# Exploring a minibinder's interface with a B30.2/SPRY domain

The target is a B30.2/SPRY domain-containing protein from Elasmobranchii, the sharks and rays.

Target sequence: MCFPVPALLTLDPLTANAHLILSGDGTEVKVGEKQEDIPDNPERFSRWLSVLASEGYTSGRHSWEVDVGDSTVWQLGVAKASVPRKRGFAPFHWQESRKFFTPEPQAGVWALALQDGDYTALTSPPIELQVKNKLRRLGVFLDYSEGQVSFYNADDVSHLYTFKDTFTEAIYPYFYIAHKGDTLKLISLGL

Starting minibinder: MSKDAEKIYKELAKLLAENKFARSQKEYVMSPDYVKDTAKDNGLELTEEEIQEVIEALKKEFQ

Predicted starting complex, target first:
Amino acid sequence: MCFPVPALLTLDPLTANAHLILSGDGTEVKVGEKQEDIPDNPERFSRWLSVLASEGYTSGRHSWEVDVGDSTVWQLGVAKASVPRKRGFAPFHWQESRKFFTPEPQAGVWALALQDGDYTALTSPPIELQVKNKLRRLGVFLDYSEGQVSFYNADDVSHLYTFKDTFTEAIYPYFYIAHKGDTLKLISLGL
Amino acid sequence: MSKDAEKIYKELAKLLAENKFARSQKEYVMSPDYVKDTAKDNGLELTEEEIQEVIEALKKEFQ
């Protein structure tokens, strides 16, 4: 009789923007030079420096951590399976959702962000978070049936933010990283 | 530069001026792939020379 082995969570290279470099074991991502011969398959983000994890969830409770290290610009959370892959940034006066993509719950993204030293929840409009200590590891908890995505500082287990919504698609861990030299590392919580 | 290239330059310049996440990935926004995709979204196809003109103009403004 075999006991189940905890699933390892990895980044999906088919979804990764062509300028993102994944580690061989699929747990790290950084911004680099465009890799040659990377196809523009439908699943691949082509306008945002984003990538999804390989596994999406349709039920249950799931958690993982992301080691953000000294990275200066990121977005981390979850995205619905149908999140746009090919749409660019909305201009100041955006009106057509079919042409543009803004990471927010209405577009199927539930994420926190770091930029310019500020932590925000990517709501509409975004909400600034008061983070007492510099965040080194971000904990993410998904409760699919409750429609909740919760975020924690993994170092001291302090709560940062919780989105509440209704999920109707598979929900994937979502990663965005913008600066060359920055790295994100996905840490599976093997239970 | 051509009217088509100027349209794409103006769109990307406005984006970089107004969107902080676009600025955070400005090297990618100013890449040939991104410029080409932006033109495609507008129903345009730029030559390689036009793409480079857009990129150089953006670099002058946002470096």

The helical, 63-residue binder rests L15 and A22 against target F89, while its F21 lies among target V73, Q75, A113, Q115 and Y176. Binder Q25 hydrogen-bonds to target Y176, and binder Y28 to target N17 and the S46 backbone. From helix 4, binder Y34, D37, T38 and D41 surround target R47.

Every structure and binding effect here comes from computation rather than experiment. Each mutant is built on and compared with the reference, the best design so far. Residues are the binder's unless marked as the target's.

## D33E and Y34M

With D33E and Y34M, predicted binding is reduced. E33 keeps the salt bridge to target K34 but fits less closely against it. M34 still touches target R47 and F89, but lacks the hydroxyl for tyrosine's hydrogen bond to R47. Either swap could be responsible.

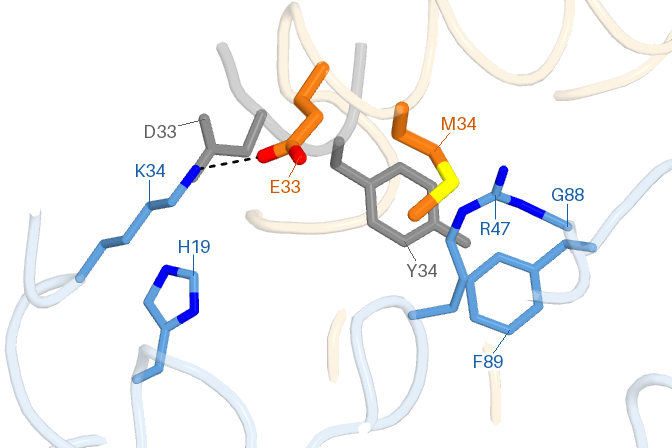
D33E and Y34M near target K34, R47 and F89, with old side chains gray, new ones orange and target residues blue. Dashes in these pictures mark polar contacts in a single prediction; some don't hold up in repeat predictions, and the text doesn't count them.

## A22Q

The A22Q mutant is predicted to bind more weakly. Alanine sits against target F89, whereas glutamine reaches target V73 and D116, and N19 loses its hydrogen bond to the target A90 backbone. The longer, polar side chain may disturb how helix 2 settles.

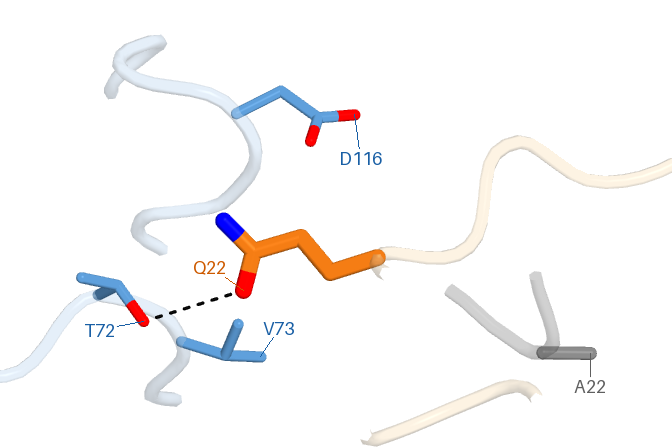
A22Q near target V73 and D116, with the old binder laid onto the new pose.

## L15K and Y34L

Combining L15K and Y34L makes the modelled interaction much weaker. No reliable pose emerges, so the new contacts are unknown. Both original residues touch target F89, and altering them together may undermine that hydrophobic patch.

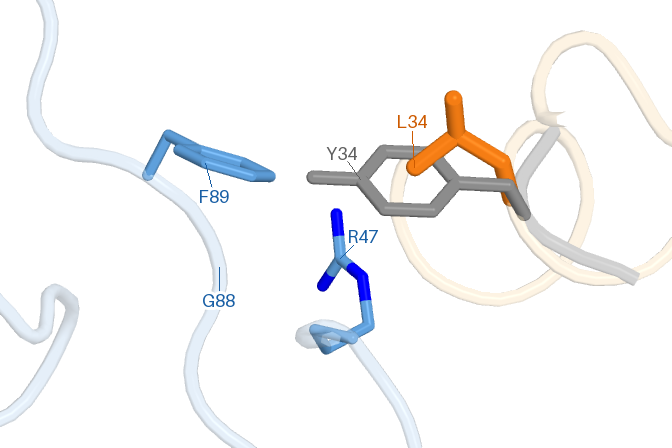
Y34L near target R47 and F89, with the mutant laid onto the reference pose.

## L15Y

Predicted binding is improved by L15Y, which becomes the reference. Where leucine meets target F89, tyrosine reaches target F100, plausibly because its ring offers a broader surface to this aromatic region. Elsewhere, F21 trades target V73 for L122, and S24 gains a hydrogen bond to target Y176.

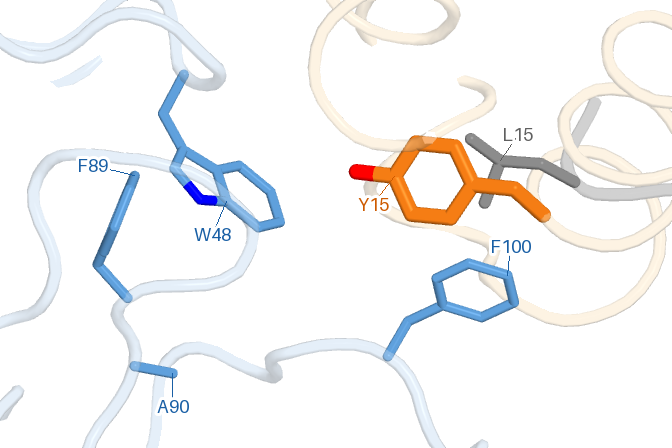
L15Y among target W48, F89, A90 and F100.

## A22P

A22P sharply reduces predicted binding and leaves no dependable pose. A22 has no consistent target contact in this reference, so the likely problem is the backbone: proline lacks an amide hydrogen and could distort helix 2.

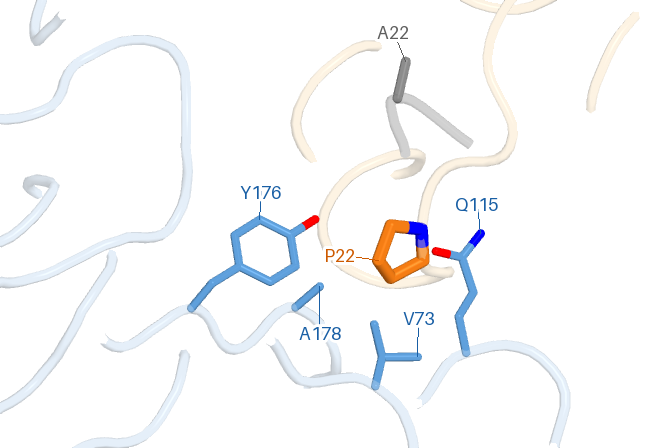
A22P near target V73, Q115 and Y176, with the mutant laid onto the reference pose.

## D33Q

With D33Q, predicted binding is essentially unchanged, and the reference keeps D33. Aspartate forms a salt bridge with target K34 and a hydrogen bond with target H19, while glutamine maintains neither. These bonds apparently add little, perhaps because water competes for them.

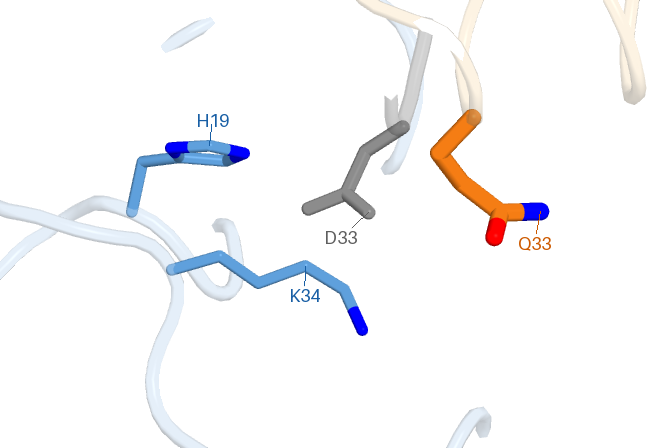
D33Q beside target H19 and K34.

## K14L and E18F

The modelled interaction gets weaker with K14L and E18F. Neither original residue holds a lasting contact. L14 now meets target W94 and F18 grazes target P91, so the contacts do not explain the decline.

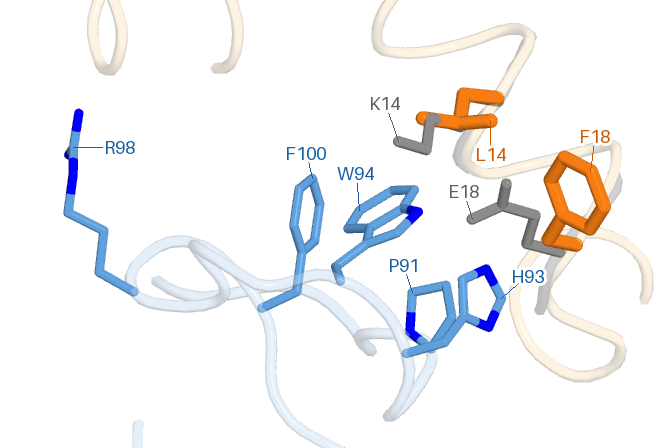
K14L and E18F near target P91 and W94.

## E11K and Q25M

The mutant carrying E11K and Q25M is predicted to bind far more weakly. Position 11 exchanges a glancing touch of target F100 for contact with target W94. Q25 hydrogen-bonds to target Y176 and the backbone of target R47 and L49, whereas methionine only rests against target W48 and L49. Losing that polar network is the likelier cause, though the swaps are not separated.

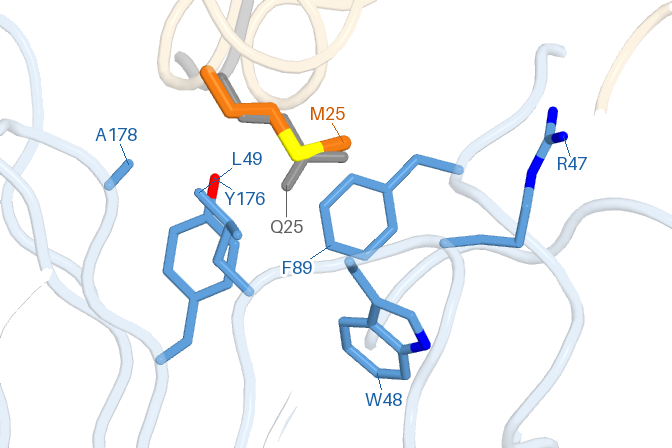
Q25M among target R47, W48, L49 and Y176.

## Q25R and Y28I

Q25R with Y28I greatly reduces predicted binding, and the binder finds no convincing placement. Arginine is longer than glutamine and brings positive charge near target R47. Isoleucine cannot reproduce Y28's hydrogen bonds to target N17 and the S46 backbone. Either change could unseat the binder.

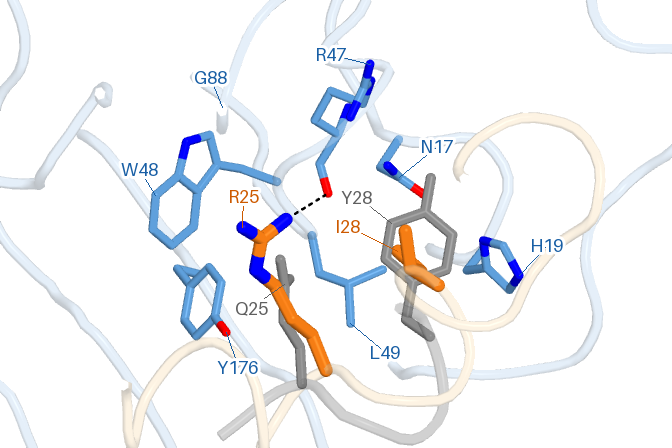
Q25R and Y28I near target N17, R47, L49 and Y176.

## Y15D and E18Y

Swapping in Y15D and E18Y weakens the modelled interaction. Y18 gains contact with target F92, but D15 gives up tyrosine's contact with target F100. A short, charged side chain probably suits this aromatic surface poorly.

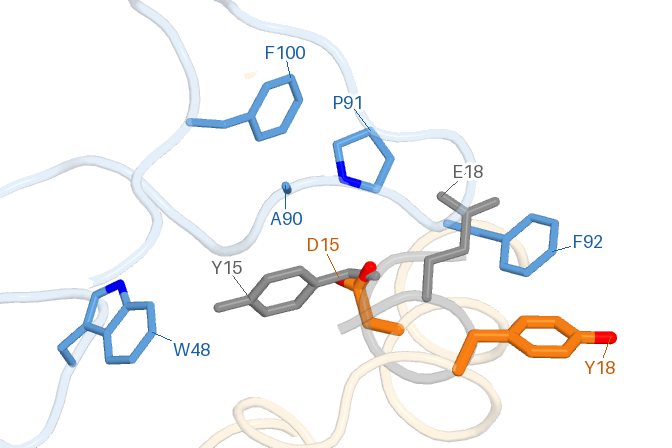
Y15D and E18Y near target F92 and F100.

## Q25E and Y28K

Predicted binding falls steeply with Q25E and Y28K, and no trustworthy pose remains. Glutamate resembles glutamine in shape but cannot donate hydrogen bonds to backbone carbonyls. Lysine replaces the ring lying against target H19, R47 and L49 with a flexible, charged chain. Both changes may matter.

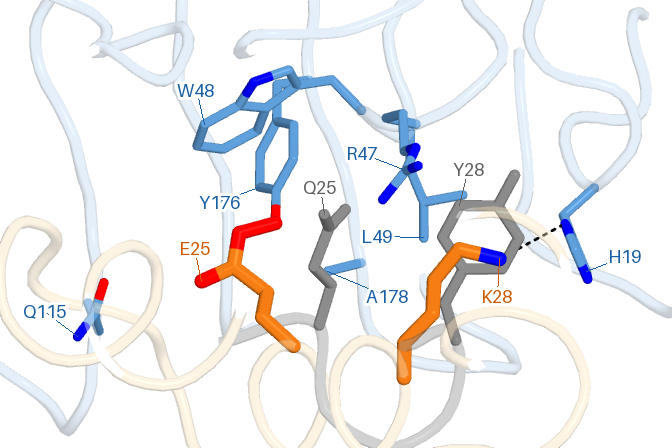
Q25E and Y28K near target H19, R47, L49 and Y176.

## E18K and S24A

The E18K and S24A mutant is predicted to bind more tightly and becomes the reference. Position 18 has no persistent contact before or after. A24 stays against target Q115 but lacks serine's hydrogen bond to target Y176, and the pose shifts. Alanine's preference for helices or the reversed charge at 18 might help, but the contacts alone give no explanation.

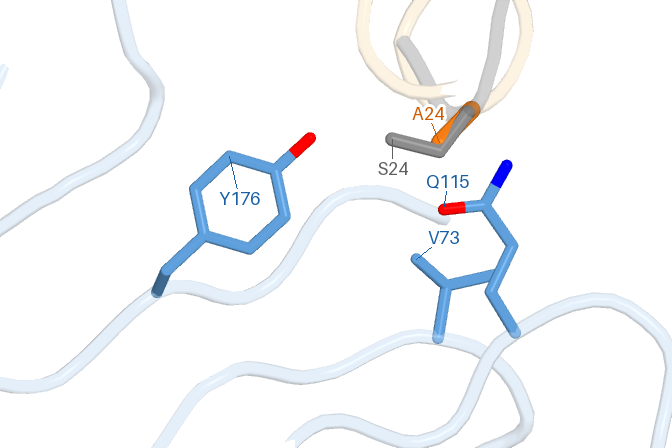
S24A near target V73, Q115 and Y176.

## F21Y and A24S

F21Y together with A24S makes the modelled interaction far weaker. S24 regains its hydrogen bond to target Y176. Y21 keeps target W48 and L122 but trades target P103 for Q115. Earlier references tolerate serine, which suggests that the added hydroxyl at 21 fits poorly in this largely nonpolar pocket.

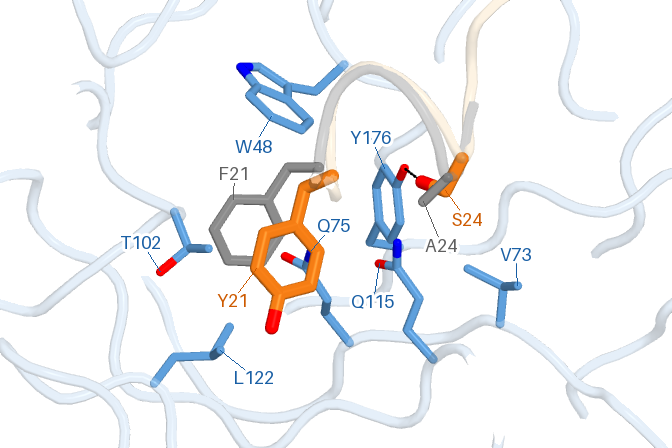
F21Y and A24S near target W48, Q115, L122 and Y176.

## A22P on the updated reference

In this background, A22P again reduces predicted binding greatly, with no credible pose. Alanine still has no lasting target contact to lose, which again points toward strain in helix 2.

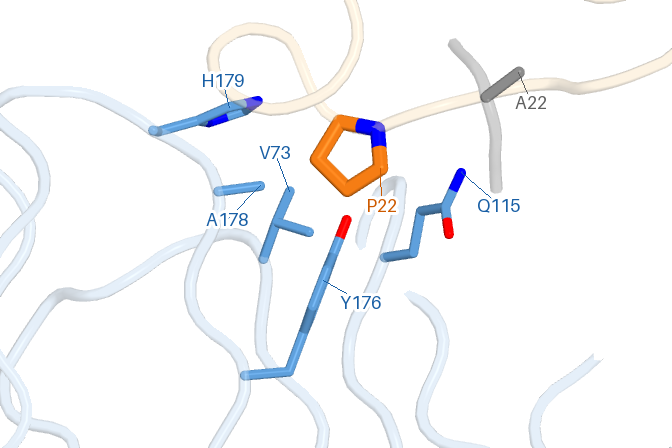
A22P near target Q115, Y176 and H179, with the mutant laid onto the reference pose.

## Y28E

The Y28E mutant is predicted to bind much more weakly and cannot be placed reliably. Tyrosine lies against target N17, H19, R47, W48 and L49 and hydrogen-bonds to target N17 and the S46 backbone. This single swap suggests that a negative charge, even near target R47, cannot replace the ring and its hydroxyl.

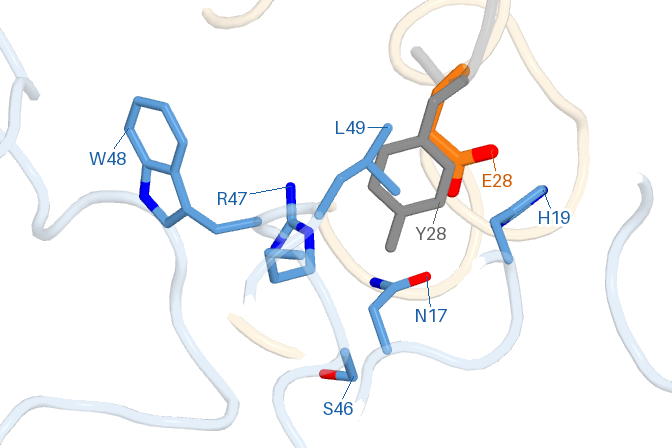
Y28E among target N17, H19, S46, R47, W48 and L49.

## E27D and D37L

Predicted binding is greatly improved by E27D and D37L, and this mutant becomes the reference. Position 27 loses a faint contact with target K180. L37 gives up aspartate's salt bridge to target R47, but lies against target S46 and R47 and keeps its backbone hydrogen bond to R47. Meanwhile, Y15 moves from target F100 to P91, and N19 regains target F89 and A90.

Leucine may help by covering the nonpolar stretch of the arginine side chain, although neither swap is tested alone.

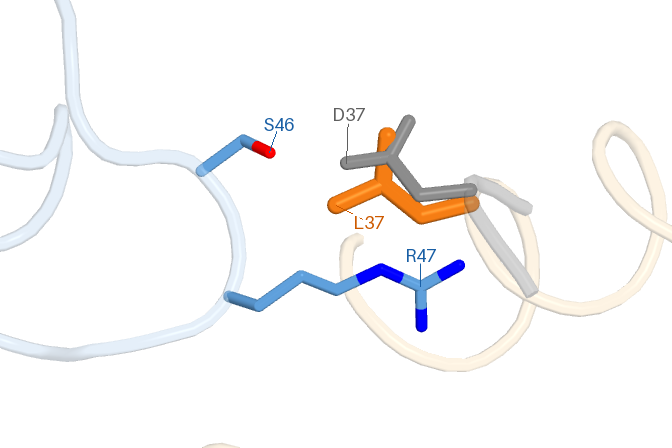
D37L beside target S46 and R47.

## F21G

With F21G, the modelled interaction gets weaker. Phenylalanine nestles among target W48, F89, P103 and L122, while glycine only skims target Q115 and Y176. The pose shifts, and Y15 and N19 lose their newly gained contacts, suggesting that the ring helps position the binder.

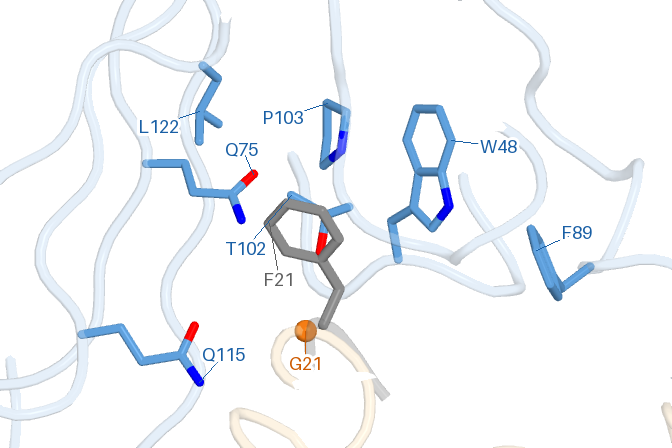
F21G among target W48, F89, P103, Q115 and L122.

## The resulting design

The best design carries L15Y, E18K, S24A, E27D and D37L. It is predicted to bind far more tightly than the start, and its interface is modelled with confidence.

Final sequence: MSKDAEKIYKELAKYLAKNKFARAQKDYVMSPDYVKLTAKDNGLELTEEEIQEVIEALKKEFQ

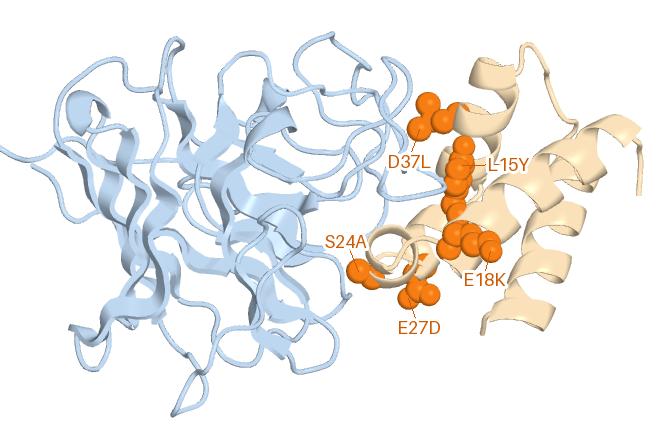
The final complex, with the target pale blue, the binder pale orange and side chains that differ from the start as orange spheres.

## What this target wants

The predictions favor nonpolar cover for target F89 and its neighbors: tyrosine at binder position 15, phenylalanine at 21 and a small alanine at 22, supported by V29 and Y34.

At the center, they favor glutamine at 25 to hydrogen-bond with target Y176 and nearby backbone, and tyrosine at 28 to supply both a ring and a hydroxyl. Every mutant altering either position loses much of its predicted binding.

Around target R47, the preferred design combines nonpolar L37 with polar T38 and acidic D41, while the salt bridge from D33 appears dispensable. K18, A24 and D27 belong to favorable pairs, so their individual value remains uncertain.

The predictions argue against proline or glutamine at 22, glycine at 21 and glutamate at 28. Less certainly, because the evidence comes from paired swaps, they also disfavor charge at 15 or 25, a hydroxyl at 21 and replacing Y34.